The binder covered a loop-rich surface of a BPTI/Kunitz inhibitor domain-containing protein from Pristionchus. A short strand and the loop after it formed the center of this patch, with exposed hydrophobic side chains and charged helical residues around them.

Target sequence: MLPSLCFLFLLACSVHAGEECGSKKIMYFFDNSRMTCFPIETVQCSPEAKERFTTQRDCQARSIPMDYNTCAANSPAVKRPNGESHCFREGMPLDNESNRCPAGSVCNVGMNVGMCCDKKIQDEYYEEAKATCSDGKKSITSTENEFNQPLVGKKCSHNFCPSGSACKEGKYLAWCCK

Starting binder, a three-helix minibinder of 67 residues: MTAEELLEKLKEKIDKELSQDFPEEVKEYVYKAFDNFKEAIKDEDEDYAKQAVLNFYRDFLNYLAKQ

The predicted pose of the binder on its target:
Amino acid sequence: MLPSLCFLFLLACSVHAGEECGSKKIMYFFDNSRMTCFPIETVQCSPEAKERFTTQRDCQARSIPMDYNTCAANSPAVKRPNGESHCFREGMPLDNESNRCPAGSVCNVGMNVGMCCDKKIQDEYYEEAKATCSDGKKSITSTENEFNQPLVGKKCSHNFCPSGSACKEGKYLAWCCK
Amino acid sequence: MTAEELLEKLKEKIDKELSQDFPEEVKEYVYKAFDNFKEAIKDEDEDYAKQAVLNFYRDFLNYLAKQ
Repeated sequence: MLPSLCFLFLLACSVHAGEECGSKKIMYFFDNSRMTCFPIETVQCSPEAKERFTTQRDCQARSIPMDYNTCAANSPAVKRPNGESHCFREGMPLDNESNRCPAGSVCNVGMNVGMCCDKKIQDEYYEEAKATCSDGKKSITSTENEFNQPLVGKKCSHNFCPSGSACKEGKYLAWCCK
Repeated sequence: MTAEELLEKLKEKIDKELSQDFPEEVKEYVYKAFDNFKEAIKDEDEDYAKQAVLNFYRDFLNYLAKQ
């Protein structure tokens, strides 16, 4: 009785393995033009799968250069007359008139020193990142994102949206609605 | 989630990652950067503050990967 049950259990587990060659799953690729890791449908054991990552975290950690702070969509930093674009938020200890961002730009901050970025591009990009849906539909939350943020990709042609949802594509990003 | 809620979650994730065996100087650097960051976004626009939190976490993970 017990040996037969263990045998059936092992067979059931092997039948449901999700790593068979030819099967499809969502992986992450690094887009150098955007300096961003995006989800994309990937055929297992394909040449493409060898260059992609199972998680967004691994993609970001291995692909994004150390100490690199970029503007939305990897847009060009806005330079002051002195040619510099690094900044600190107004009122912070290292903030001063010589490192404030020019009019029409904002200081994009993170853990690294800030970067002056075009305000229109920042606003357009982050509005899309909200993944707003129409007609009463809701966006899909990323199961990979550790902050419960919407699932966001680069293009609908990457087929990253779950079954039962429709992909919406903006100027910079794509997202899923159901 | 509000920017404040994301910031609280960011702190939890930093604490979890740094509970691992890192040099004390690495931990001190990160916590100092986090304290400065909290002040940097204190009165920031809600949408910009949310993105800054996500930027911090990305930068933080990239920093740790190099240690």

The binder's third helix crossed target residues V106 to N112, its second helix lay beside target M111 and R89, and its first met target E146 and F147. All structures and outcomes here came from computation, and none was checked in the laboratory. Each candidate was compared with the baseline, the best design up to that point.

The first candidate, Q51Y in the third helix, left predicted binding about unchanged. Glutamine had rested against target Y126. Tyrosine kept that contact, hydrogen-bonded to the Y126 backbone and reached target A129, but the extra contacts brought no clear benefit.

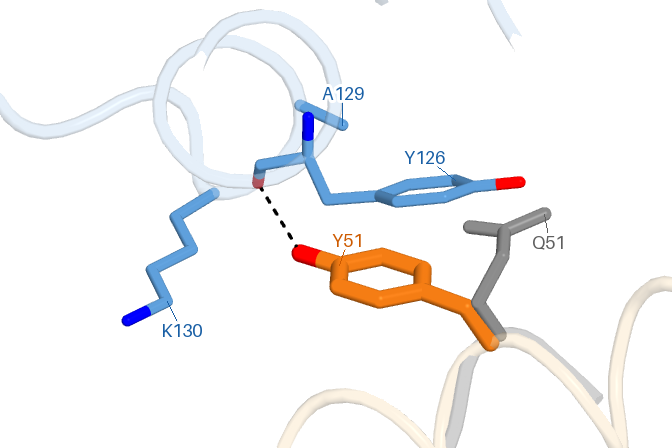
Q51Y, with the old side chain in gray, the new one in orange and target Y126, A129 and K130 in blue. Only one of the repeated predictions is pictured each time, with dashes for its possible hydrogen bonds; the text counts only contacts that most of the models share.

F56Y, further along that helix, was neither favored nor disfavored by the calculation. Both rings lay against target G110 and M111, so the site appeared to accept the hydroxyl without making use of it.

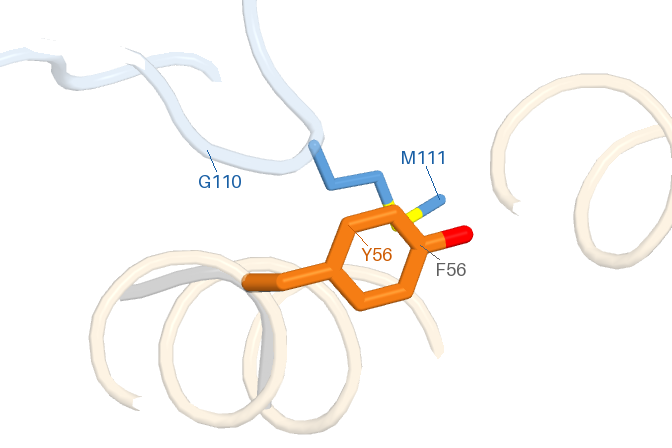
F56Y beside target G110 and M111.

With Y48D, near the start of the third helix, predicted binding was weaker. Tyrosine had leaned on target V106 and hydrogen-bonded to target D123, whereas aspartate found no lasting partner. It was probably too short, and its charge was ill suited to an acidic neighbor.

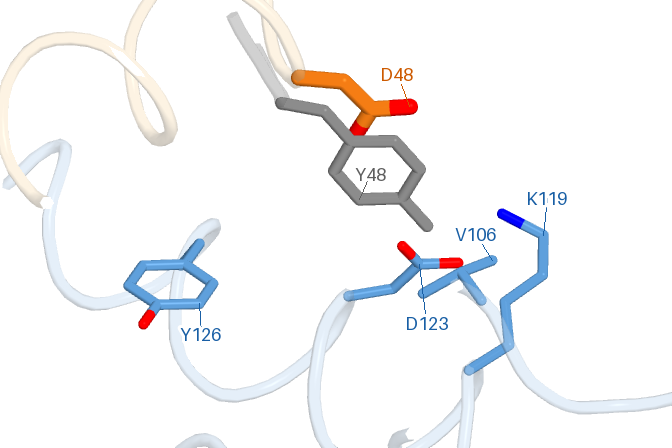
Y48D with target V106, K119, D123 and Y126.

Computed binding held roughly level with Q51L. Leucine met target Y126 as glutamine and tyrosine had, suggesting that quite different side chains could cover this ring equally well.

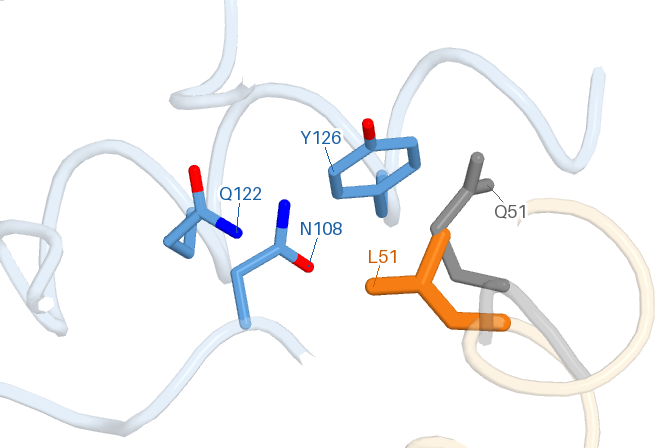
Q51L with target N108, Q122 and Y126.

L6F + L54M, in the first and third helices, made little difference to predicted binding. Methionine preserved leucine's contacts with target F147 and Q149, while phenylalanine kept F147 and added Q149. The cover around F147 stayed hydrophobic, which may have been all that mattered.

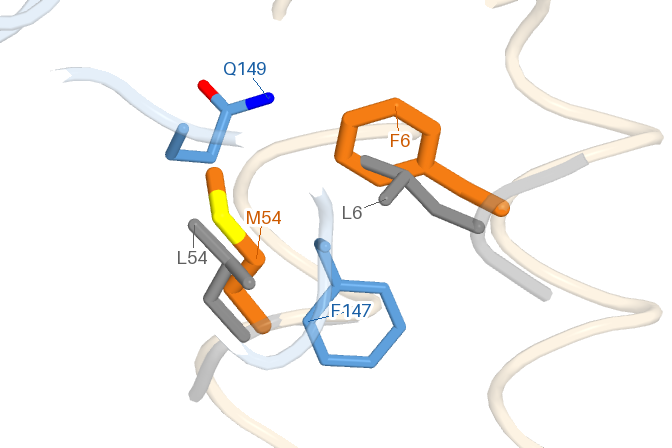
L6F + L54M around target F147 and Q149.

The third-helix pair N55D + F56I was strongly disfavored by the calculation, and the binder could not be placed reliably. Binder N55 had hydrogen-bonded to target N108 and the V109 backbone, while F56 had covered target G110 and M111. Aspartate lacks asparagine's hydrogen-bond donor and isoleucine lacks the broad ring, so either replacement could have been responsible.

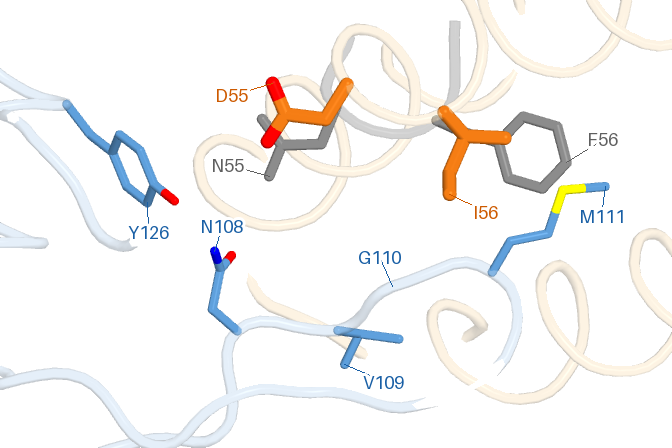
N55D + F56I with target N108, V109, G110 and M111.

For A40K + F56N, computed binding went down sharply, and no dependable bound arrangement emerged. Binder A40, in the second helix, had touched target M92 and bonded through its backbone to target R89. Lysine may have crowded that spot, or asparagine may have been a poor substitute for the ring at 56.

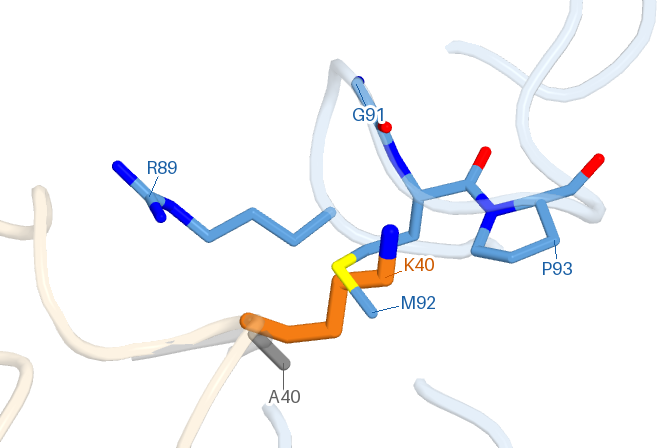
A40K, laid onto the baseline's pose, with target R89, G91, M92 and P93.

E44K + N62F was expected to be a weaker binder. In the loop before the third helix, E44 had formed a salt bridge with target R89; lysine lost it and only grazed target E90. Phenylalanine at 62 met target I64 as asparagine had. The charge reversal was a plausible cause, though it was not tested alone.

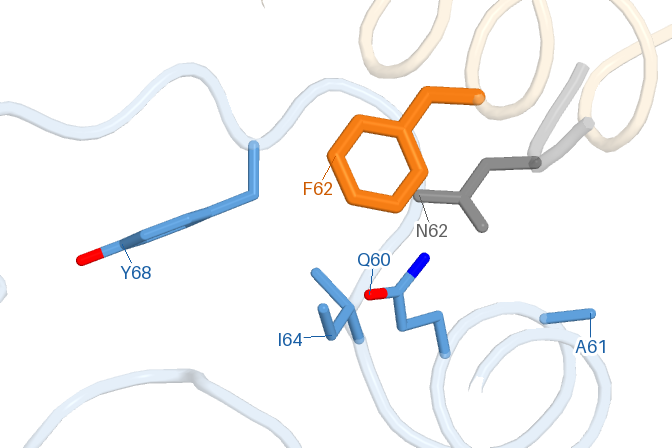
N62F with target Q60, A61, I64 and Y68.

L54E reduced predicted binding. Glutamate stayed against target Q149 and hydrogen-bonded to target N145, but gave up F147. Since methionine had kept that contact and been tolerated, nonpolar cover for the ring seemed worth more than a new polar bond.

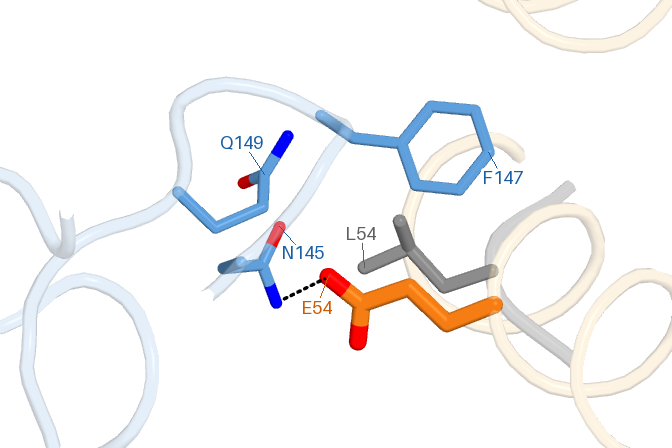
L54E with target N145, F147 and Q149.

Predicted binding was much weaker with V30R in the second helix. Valine and arginine each only brushed target M111, so their own contacts did not explain the drop. Binder Y29 and A33 lost M111, however, and F37 lost target G110, hinting that the long, charged side chain shifted the helix.

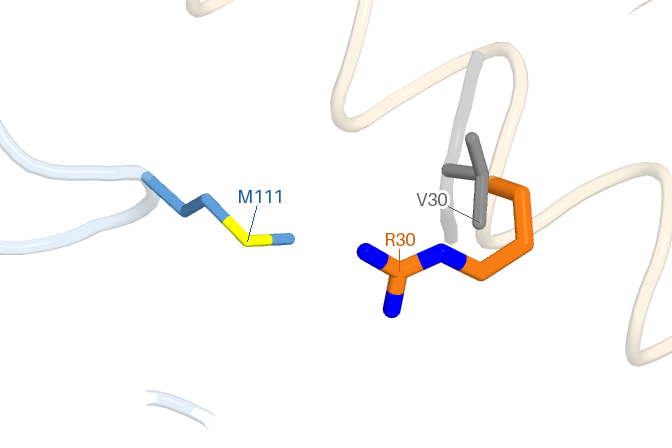
V30R near target M111.

The calculation heavily disfavored D59F + K66E, toward the end of the third helix. D59 had hydrogen-bonded to the backbone of target M111 and N112. Phenylalanine spread over target Y68, N69, G110 and M111 but could not form those bonds, a likely cost. Glutamate at 66 still touched target M66, although its reversed charge may also have contributed.

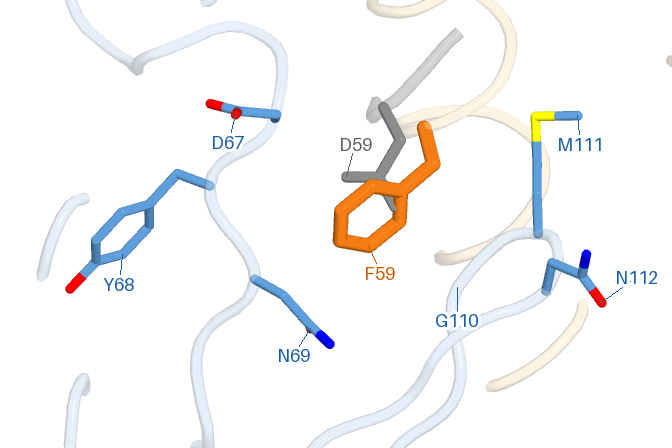
D59F with target Y68, N69, G110, M111 and N112.

F37L, in the second helix, left computed binding much as it was. The smaller leucine nearly lost touch with target G110, suggesting that this contact was dispensable. The starting design remained the baseline.

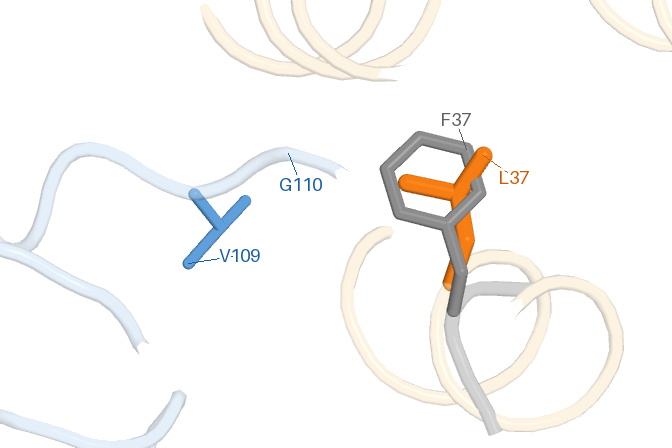
F37L beside target V109 and G110.

Y29K, in the same helix, improved predicted binding. Tyrosine had rested on target M111, whereas lysine formed a salt bridge with target E90, a pairing that plausibly drove the gain. Other contacts along the helix also moved, with binder F37, E39 and A40 now meeting target V109, L94 and F88, respectively. This candidate became the baseline.

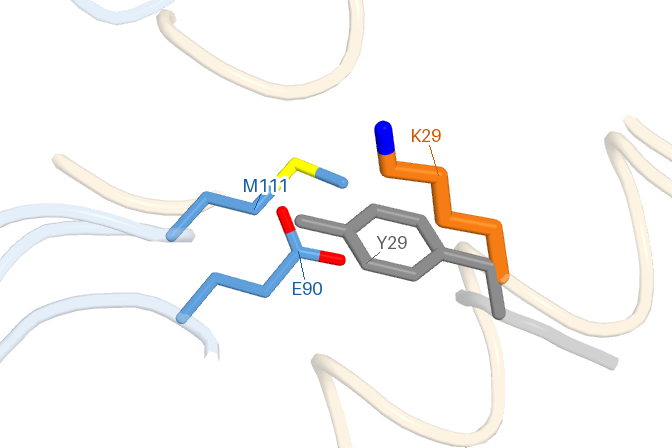
Y29K with target E90 and M111.

On that background, Y48D + Q51Y was expected to be a far weaker binder. Aspartate again gave up target V106 and D123, and the bond from Y51 to the target Y126 backbone did not compensate. The earlier single replacements pointed to Y48D as the main liability.

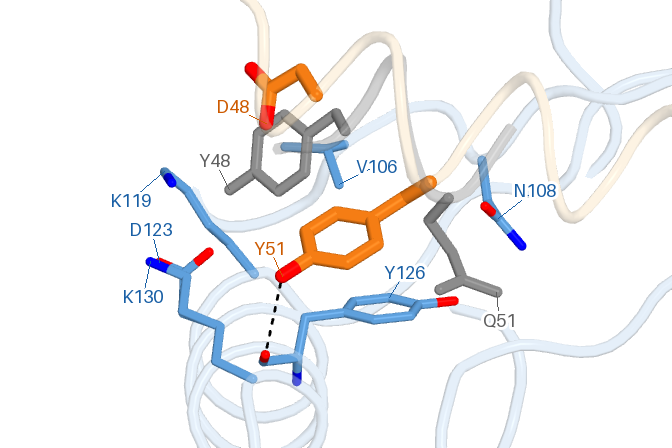
Y48D + Q51Y with target V106, D123, Y126 and K130.

Computed binding went up with A33S + E44M. Serine in the second helix kept alanine's contact with target M111 and added a hydrogen bond to target N112. Binder E44, which in this baseline merely skimmed target C107, gave way to a methionine that settled against C107 and V109. Either the small polar group or the flexible nonpolar chain could have helped, and both were carried forward with Y29K.

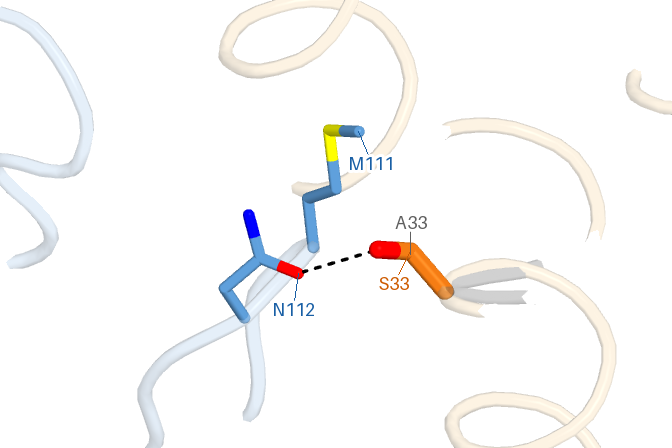
A33S beside target M111 and N112.

F56R greatly reduced predicted binding. Arginine still touched target M111 and even bonded to its backbone, but binder S33 lost its packing there and binder L10 lost target F147. A charged chain apparently could not stand in for an aromatic ring beside the methionine.

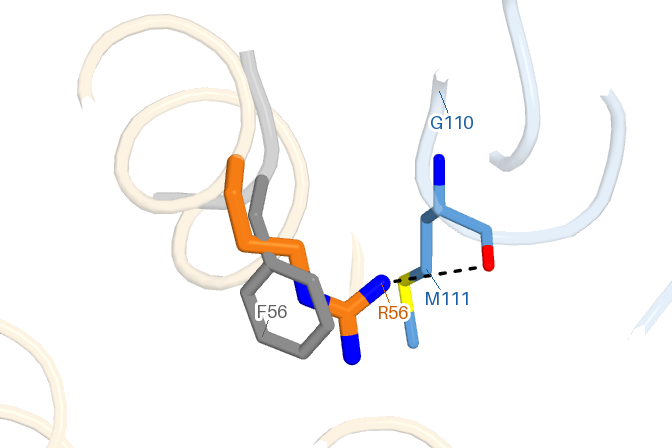
F56R beside target G110 and M111.

S33I was disfavored by the calculation. Isoleucine touched target E90 and M111 but could not hydrogen-bond to N112, and binder N36 and F37 lost target F88 and G110, respectively. This suggested that serine's hydroxyl, its small size or both were useful.

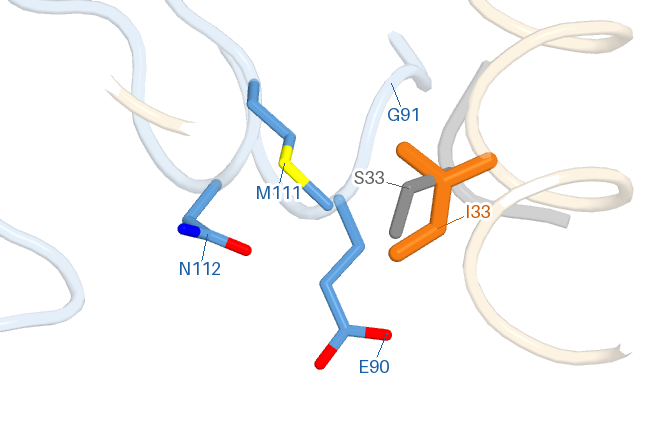
S33I with target E90, G91, M111 and N112.

With Y63L, late in the third helix, predicted binding was essentially unchanged. Leucine lay against target M66 as tyrosine had in the baseline, so a ring seemed unnecessary here. The replacement was not kept.

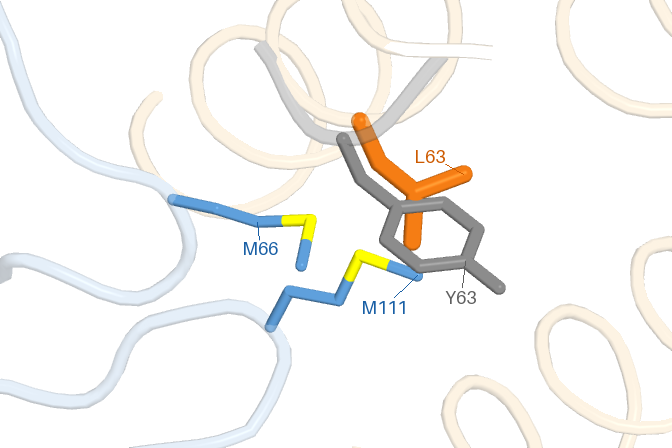
Y63L with target M66 and M111.

The best design overall was Y29K + A33S + E44M, with a confidently modelled interface and much stronger predicted binding than the start.

Final sequence: MTAEELLEKLKEKIDKELSQDFPEEVKEKVYKSFDNFKEAIKDMDEDYAKQAVLNFYRDFLNYLAKQ

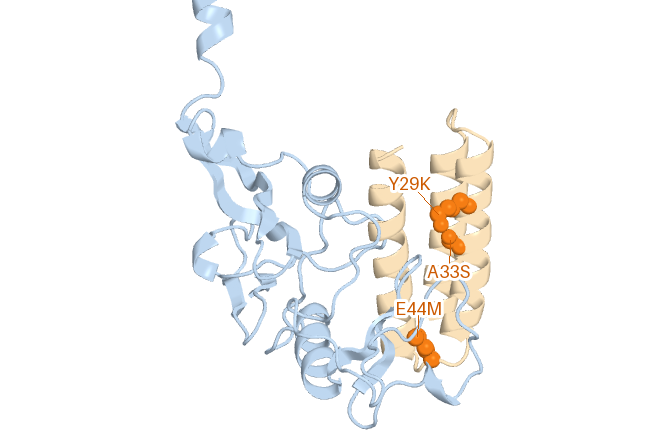
The final complex, with the target in pale blue, the binder in pale orange and the side chains of Y29K + A33S + E44M as orange spheres.

Taken together, the predictions favored a binder whose third helix closely matched target V106 to N112. That meant tyrosine at binder 48 to span target V106 and D123, and an aromatic ring at 56 against target M111. Binder N55 and D59 supplied hydrogen bonds to the target backbone and seemed worth keeping, although each was replaced only as part of a pair. Around target F147, the calculation favored a hydrophobic side chain at binder 54, alongside those at 6 and 10.

The predicted gains came from the second helix and the following loop: lysine at 29, and a small hydrogen-bonding serine at 33 together with methionine at 44. The salt bridge from K29 to target E90 was not among the final model's contacts, so its role remained uncertain. Binder positions 37, 51 and 63 tolerated the alternatives tried. The predictions argued against placing arginine at 30 or 56, an acid at 48 or 54, or a bulky branched side chain at 33, even where the replacement made a new contact.